Researcher: The target is a phage tail assembly chaperone from Pseudomonas, possibly a single domain of it: MHISIEKQAFFDGKLGGDRPDDAVEISQAEYRRLFEGRLAGLLVVKEGDTFVLVEPPASAADERAWRDSMLASAVRVRDRHRDQVEIGIDPTLTGEQYKSLMMYLQSLRDWPQSSDYPDASHRPMAPAFLELQGRPV

The starting minibinder, our first template, is: SMRAELDRLAREASPVSATDFAIRLAKNATEEEVRRLYEDNPEYARFLEAEGLGEEAVELIIRVIRRRNQ

Predicted starting complex, target first:
């Protein structure tokens, strides 16, 4: 198994494919440790000959990426509702749920302009019915 | 949906994209969704293994989800 610091990604030597020039071979034990850290939201940096897990700095780019992902997911739900209404079938959402969804969409669009941005603890809250559609947390 | 996420990953077909996909699963998916990844999407099983998202990666993802739910 190989790690690229530049790409923050792992490459399997047995599966083939493109490997960055900076890729370094690591043990299976190091792969488990570093990949688990990446999955938990940490970054990998090299200190001397050792790979270390560090907290990423808070960034507006990461918070915009989160907002864009949530907005895209909510837009899909809105579009499904509009399609159902247009073809004349009973929509999955109630009128009240749809209104709450549209308010949430607006709050997501406004999020980068908030004085609390990019503090993730102050993110707009999703309506409860969106959590039932498979969103964790 | 999980299928839409897999369709995007397959179009990009990159180890960087596979790492990013795994991170999004650990952040947003349920333990059950991750356990059923192969069963619910059998047409992607060979692709997922080729991208390094095999059994070991799935076990690591589930471990992180469990720690978040503590």
């Amino acid at each position: 198994m190989h790690i690229s610091i530049e790409k923050q990604a792992f490459f399997d030597g047995k599966l083939g494919g493109d490997r960055p020039d900076d890729a370094v071979e690591i043990s299976q034990a190091e792969y488990r440790r570093l990949f688990e850290g990446r999955l938990a939201g940490l970054l990998v940096v090299k200190e001397g000959d050792t790979f270390v897990l560090v907290e990423p700095p808070a960034s507006a780019a990461d918070e915009r990426a989160w907002r864009d992902s949530m907005l895209a997911s909510a837009v899909r739900v809105r579009d499904r509702h509009r399609d159902q209404v247009e073809i004349g079938i009973d929509p999955t959402l109630t009128g009240e749920q749809y209104k709450s969804l549209m308010m949430y969409l607006q709050s997501l669009r406004d999020w980068p302009q908030s004085s609390d941005y990019p503090d993730a603890s102050h993110r707009p809250m999703a309506p409860a019915f969106l959590e039932l559609q498979g969103r964790p947390v | 949906s999980m299928r839409a996420e897999l369709d995007r990953l397959a179009r990009e077909a990159s180890p960087v994209s596979a790492t990013d996909f795994a991170i999004r699963l650990a952040k947003n998916a349920t333990e059950e969704e991750v356990r059923r990844l192969y069963e619910d999407n059998p047409e992607y099983a060979r692709f997922l293994e080729a991208e390094g998202l095999g059994e070991e990666a799935v076990e690591l993802i589930i471990r992180v989800i469990r720690r978040r739910n503590q």

Modeller: Every structure and change in binding discussed here is computed, not measured.

Researcher: The first design swaps L to D at position 60 and V to A at position 64. L60 rests on target R32 and F35, and V64 on target L39 and A40. How well does it bind?

Modeller: Probably far less well than before. No reliable binding pose emerges. Putting a charge beside an aromatic ring while shrinking a neighbouring hydrophobic side chain likely undermines the nonpolar contact.

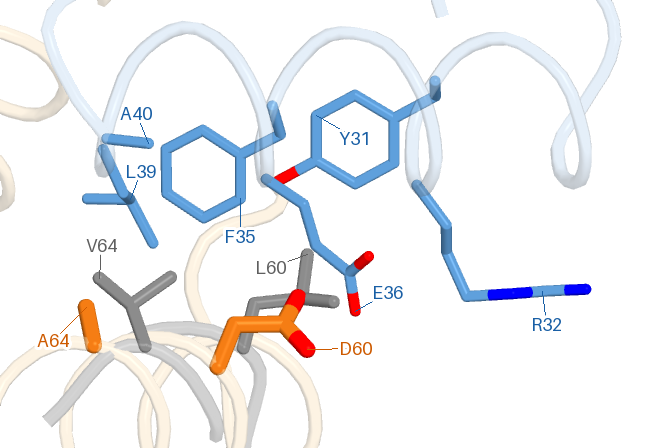
L to D at 60 and V to A at 64 near target R32, F35, L39 and A40, with old side chains gray, new ones orange and target residues blue. Dashes in these pictures mark polar contacts in a single prediction; the text goes by what most predictions agree on, which may be fewer bonds.

Researcher: Take P to V at position 15 and A to F at position 50. P15 lies against target F11, and A50 grazes target L15. Is affinity intact?

Modeller: No, predicted affinity drops. F50 reaches target L15, but the binder shifts, V15 finds no lasting partner and V16 leaves target K7. Proline's ring may suit the aromatic F11 better than valine does.

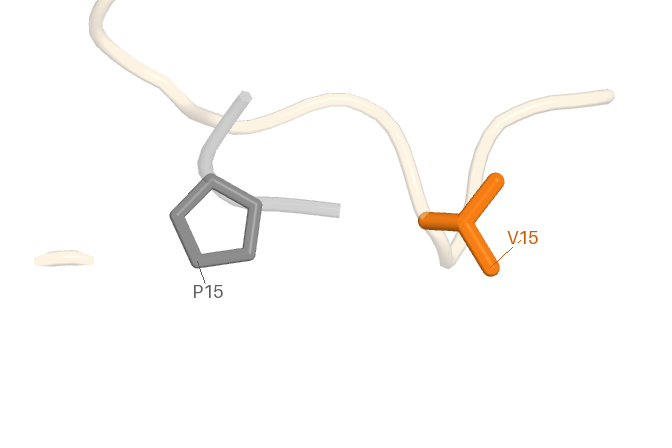
P to V at 15, with the old binder overlaid on the new pose and no target residue near enough to draw.

Researcher: Now E to P at position 56 and R to Y at position 63. E56 hydrogen-bonds to target Q28, touches Y31 and forms a salt bridge with R32. R63 pairs with target E36, though near the like-charged R32. Which binds more strongly, design or template?

Modeller: The template, by a wide predicted margin. The pose moves, P56 has no stable contact, and Y63 merely leans on target E36. Losing both salt bridges is a plausible cause, and proline may also disturb the helix.

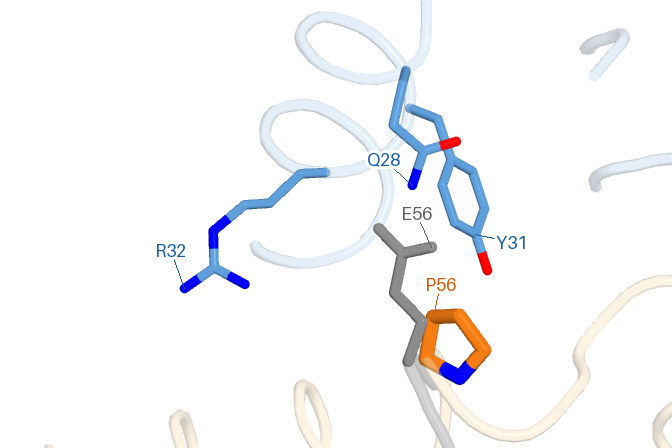
E to P at 56, beside target Q28, Y31 and R32.

Researcher: How does the binder fare with V to A at position 16 and A to I at position 50? V16 sits against target K7, and A50 skims target L15.

Modeller: It probably binds less well. A16 loses the contact, and I50 still only skims L15. Alanine may be too short to reach the lysine's hydrocarbon stem.

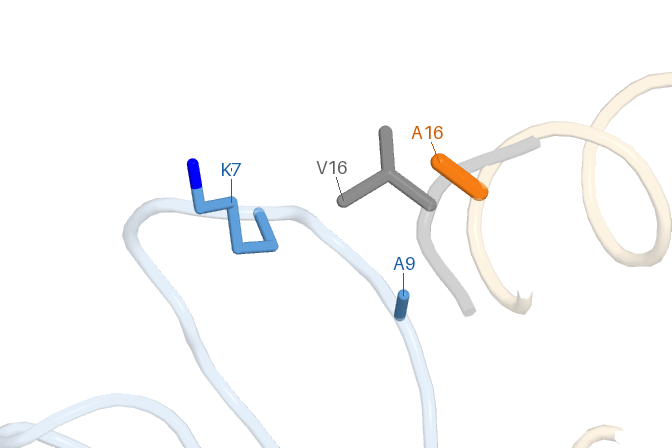
V to A at 16, with target K7 and A9.

Researcher: Does affinity survive T to V at position 19 and E to R at position 49? T19 touches target A9, while E49 brushes target L15.

Modeller: Affinity is actually predicted to rise, so this becomes the template. V19 stays on A9, and R49 makes no consistent contact. Replacing threonine's hydroxyl with a methyl may suit the nonpolar alanine, although the charge reversal at 49 could also contribute.

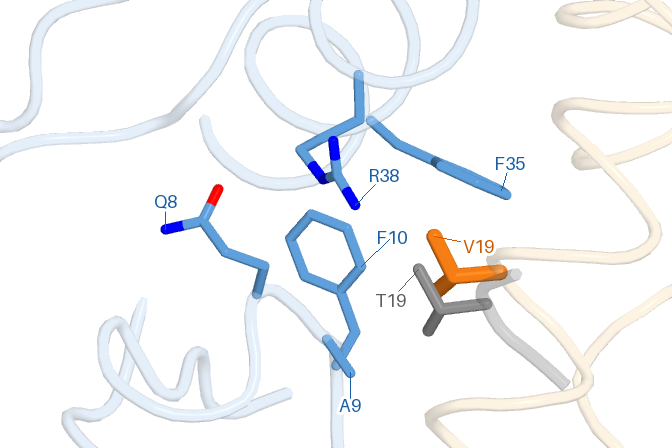
T to V at 19, among target Q8, A9, F10, F35 and R38.

Researcher: Rank P to K at position 15 plus V to F at position 16 against that template. The old residues meet target F11 and K7, respectively.

Modeller: The template is expected to bind more strongly. K15 only grazes target K7, and F16 holds on to nothing. The binder settles differently, gaining some contacts but losing the salt bridge from R67 to target E36. These longer side chains may not fit the original seating.

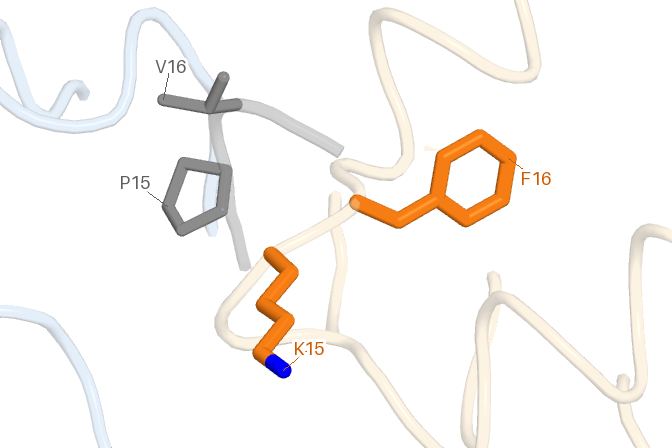
P to K at 15 and V to F at 16, with the old binder overlaid on the new pose and no target residue in drawing range.

Researcher: Next come I to V at position 23 and R to N at position 63. I23 nestles against target R38 and L39, and R63 pairs with target E36. What happens to binding?

Modeller: It probably becomes much weaker. The pose shifts, V23 hardly reaches its partners, and N63 lets go of E36. Both side chains are shorter, and asparagine is uncharged, so packing and attraction likely suffer together.

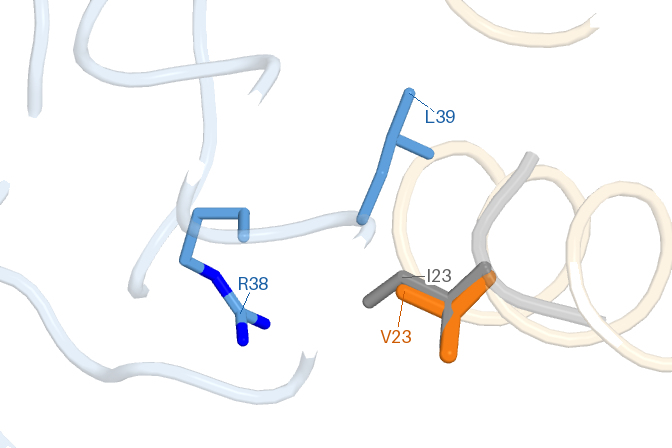
I to V at 23, facing target R38 and L39.

Researcher: Is affinity preserved with G to A at position 52 and R to K at position 63? G52, in a loop, lightly touches target L15 and Y31, and R63 has its salt bridge to target E36.

Modeller: No, the computed affinity falls. K63 keeps the salt bridge and A52 still brushes L15, so the contacts offer little explanation. The loop may need glycine's flexibility, or arginine may pair better with glutamate.

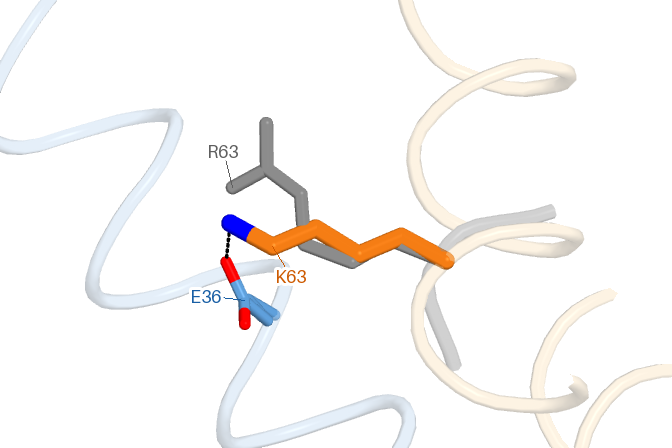
R to K at 63, next to target E36.

Researcher: Consider I to M at position 23 and R to M at position 67. I23 contacts target R38 and L39, and R67 forms a salt bridge with target E36. Which is stronger, this or the template?

Modeller: The template appears far stronger. M23 keeps only L39, and M67 has no steady partner. Methionine cannot replace the charge pair, and its flexible chain may fill isoleucine's place less snugly.

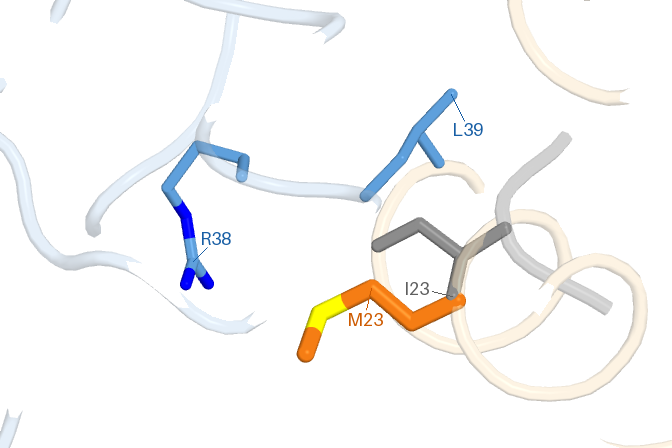
I to M at 23, with target R38 and L39.

Researcher: What about I to L at position 23, again at target R38 and L39, with E to G at position 51, where E51 just reaches target L15?

Modeller: Binding is probably weaker. L23 retains both partners, and G51 grazes target F10 and L15, so no lost contact accounts for it. Isoleucine's branching may fit better, or glycine may loosen the binder's helix.

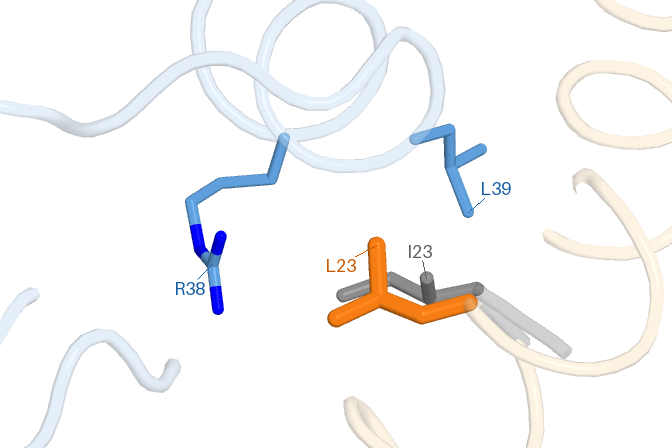
I to L at 23, alongside target R38 and L39.

Researcher: Does affinity hold after P to V at position 15 and A to V at position 26? P15 rests on target F11, and A26 on target L39.

Modeller: No, it is predicted to fall sharply. V15 loses F11 and V26 scarcely meets L39. As the pose shifts, V16 leaves target K7 and I23 leaves target R38. Extra bulk at 26 may push the helix off its seat, compounding the loss of proline.

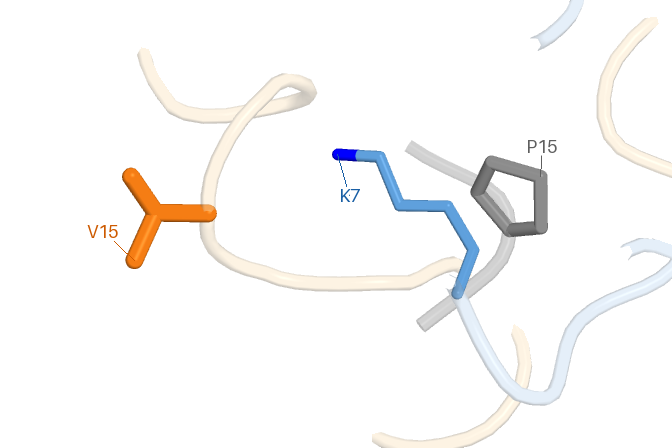
P to V at 15 near target K7, with the old binder overlaid on the new pose.

Researcher: Compare the template with A to S at position 22 plus Y to F at position 38. A22 touches target F35, while the binder's Y38 has no regular target contact.

Modeller: The design appears stronger and becomes the template. S22 stays on F35, and F38 remains off the interface. Elsewhere, L53 gains packing against target F10 and F35, and V64 against target E36, while R63 keeps its salt bridge but packs less. The benefit may be indirect, and neither swap can be credited alone.

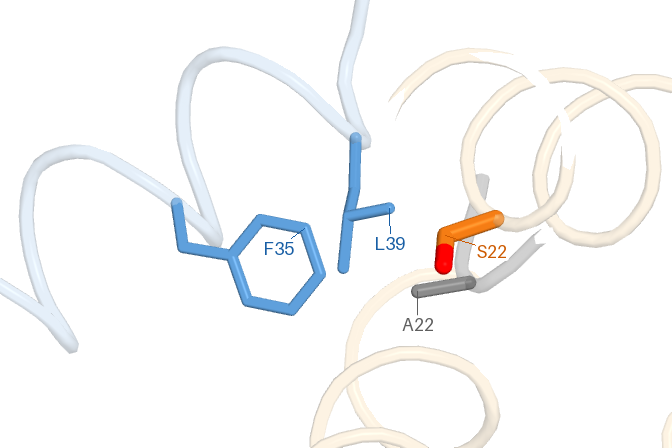
A to S at 22, near target F35 and L39.

Researcher: How well does it bind with A to L at position 26 and R to K at position 63? The old residues meet target L39 and E36, respectively.

Modeller: Probably much less well, with no dependable pose. Lysine keeps the salt bridge in the earlier design, so suspicion falls on leucine crowding target L39. That would agree with the valine result at 26.

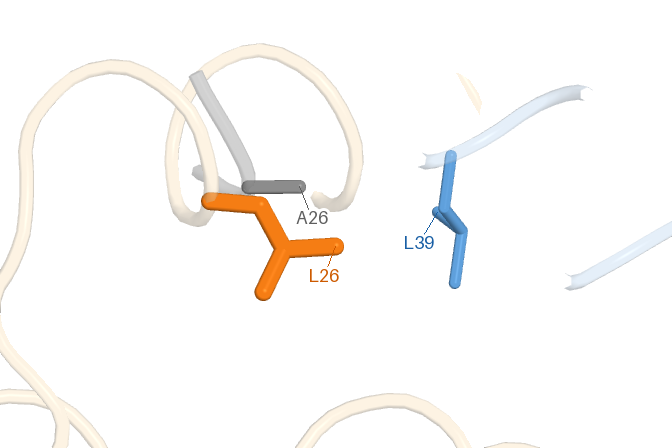
A to L at 26, beside target L39.

Researcher: Take R to E at position 36 and L to N at position 53. The binder's R36 has no settled contact. L53 lies against target F10, Y31 and F35, with a backbone hydrogen bond to Y31. Is affinity retained?

Modeller: No, modelled affinity declines. The binder's new E36 stays off the interface. N53 keeps the hydrogen bond and F35, but no longer packs against F10 or Y31, and L60 and V64 slip off target E36. A polar amide likely covers this aromatic cluster less well than leucine.

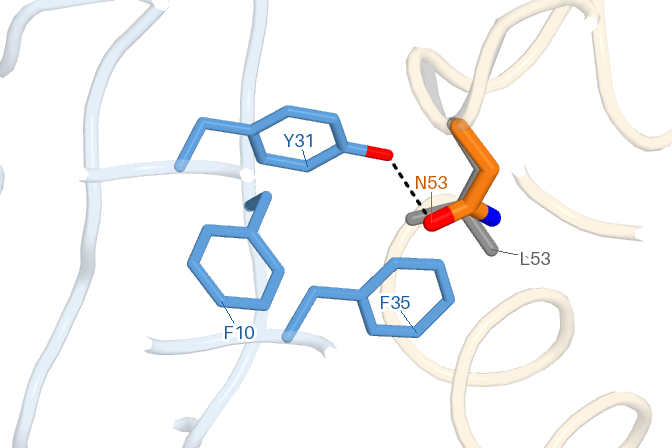
L to N at 53, among target F10, Y31 and F35.

Researcher: Where does P to E at position 15 with R to S at position 67 rank? P15 sits on target F11, and R67 pairs with target E36.

Modeller: Far below the template in predicted binding. Neither new residue keeps a contact, and V16 comes away from target K7. Giving up a ring contact and a salt bridge together probably loosens both helices' grip.

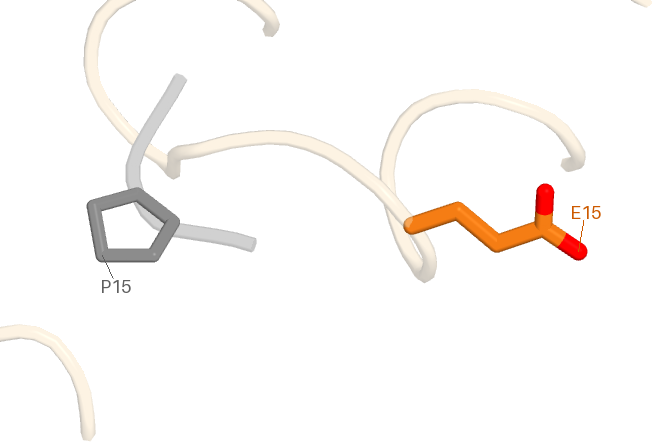
P to E at 15, with the old binder overlaid on the new pose and no target residue close enough to show.

Researcher: And A to R at position 57 with L to F at position 60? A57 brushes target F35, and L60 fits against target R32, F35 and E36.

Modeller: It probably binds far less well, and no convincing pose is found. Two larger side chains on the same helix face may leave too little room for target F35.

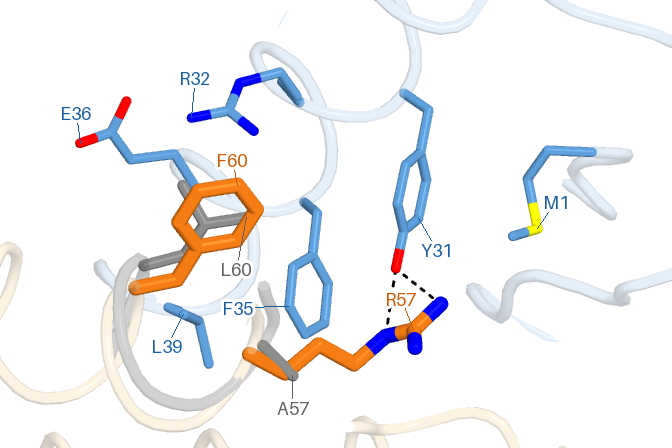
A to R at 57 and L to F at 60, with target Y31, R32, F35, E36 and L39.

Researcher: Do P to V at position 15 and I to R at position 23 leave affinity intact? P15 contacts target F11, and I23 contacts target R38 and L39.

Modeller: No, a large drop is predicted, and the pose cannot be placed with confidence. Arginine would bring positive charge beside target R38 and replace hydrophobic packing on L39, likely adding to the cost of removing proline.

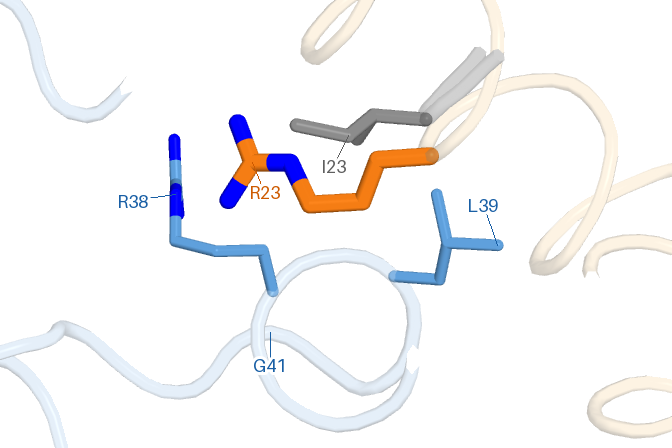
I to R at 23, near target R38, L39 and G41.

Researcher: Weigh V to I at position 16 plus A to R at position 57 against the template. V16 touches target K7, and A57 skims target F35.

Modeller: The template is predicted to be much stronger. I16 keeps K7, and R57 hydrogen-bonds to target Y31 and lies on F35. However, S22 and L53 both lose F35, and L53 also loses target F10. Arginine seems to win its contacts by displacing better ones.

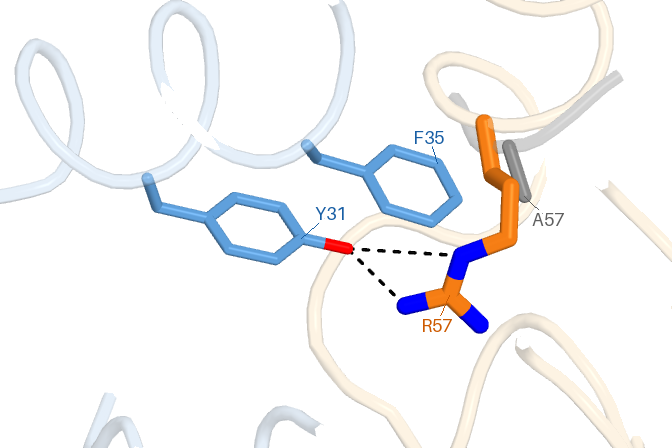
A to R at 57, beside target Y31 and F35.

Researcher: Which design is best overall?

Modeller: The one carrying T to V at position 19, A to S at position 22, Y to F at position 38 and E to R at position 49. It has a confidently modelled interface and is predicted to bind better than the start: SMRAELDRLAREASPVSAVDFSIRLAKNATEEEVRRLFEDNPEYARFLRAEGLGEEAVELIIRVIRRRNQ

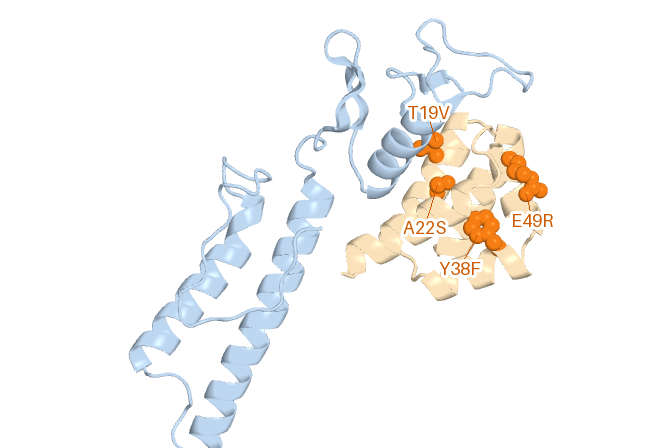
The final complex, with the target pale blue, the binder pale orange and side chains that differ from the start as orange spheres.

Researcher: What does this target want from a binder?

Modeller: The predictions favor close hydrophobic packing bordered by charge pairs. Binder I23, L60, I61 and V64 cover the target helix around F35 and L39, while L53 meets the aromatic cluster of target F10, Y31 and F35. Along the target's strand and adjoining loop, they favor compact nonpolar residues: P15 on F11, V16 on K7 and V19 on A9. The binder's acidic E56 complements target R32, and its arginines at 63 and 67 complement target E36.

They also favor small side chains at binder positions 22, 26 and 57. Avoid bulk at 26 and 57, charged or polar groups at 23, 53 and 60, replacing P15, and removing the salt bridges. Because the swaps come in pairs, each single-position preference remains an inference.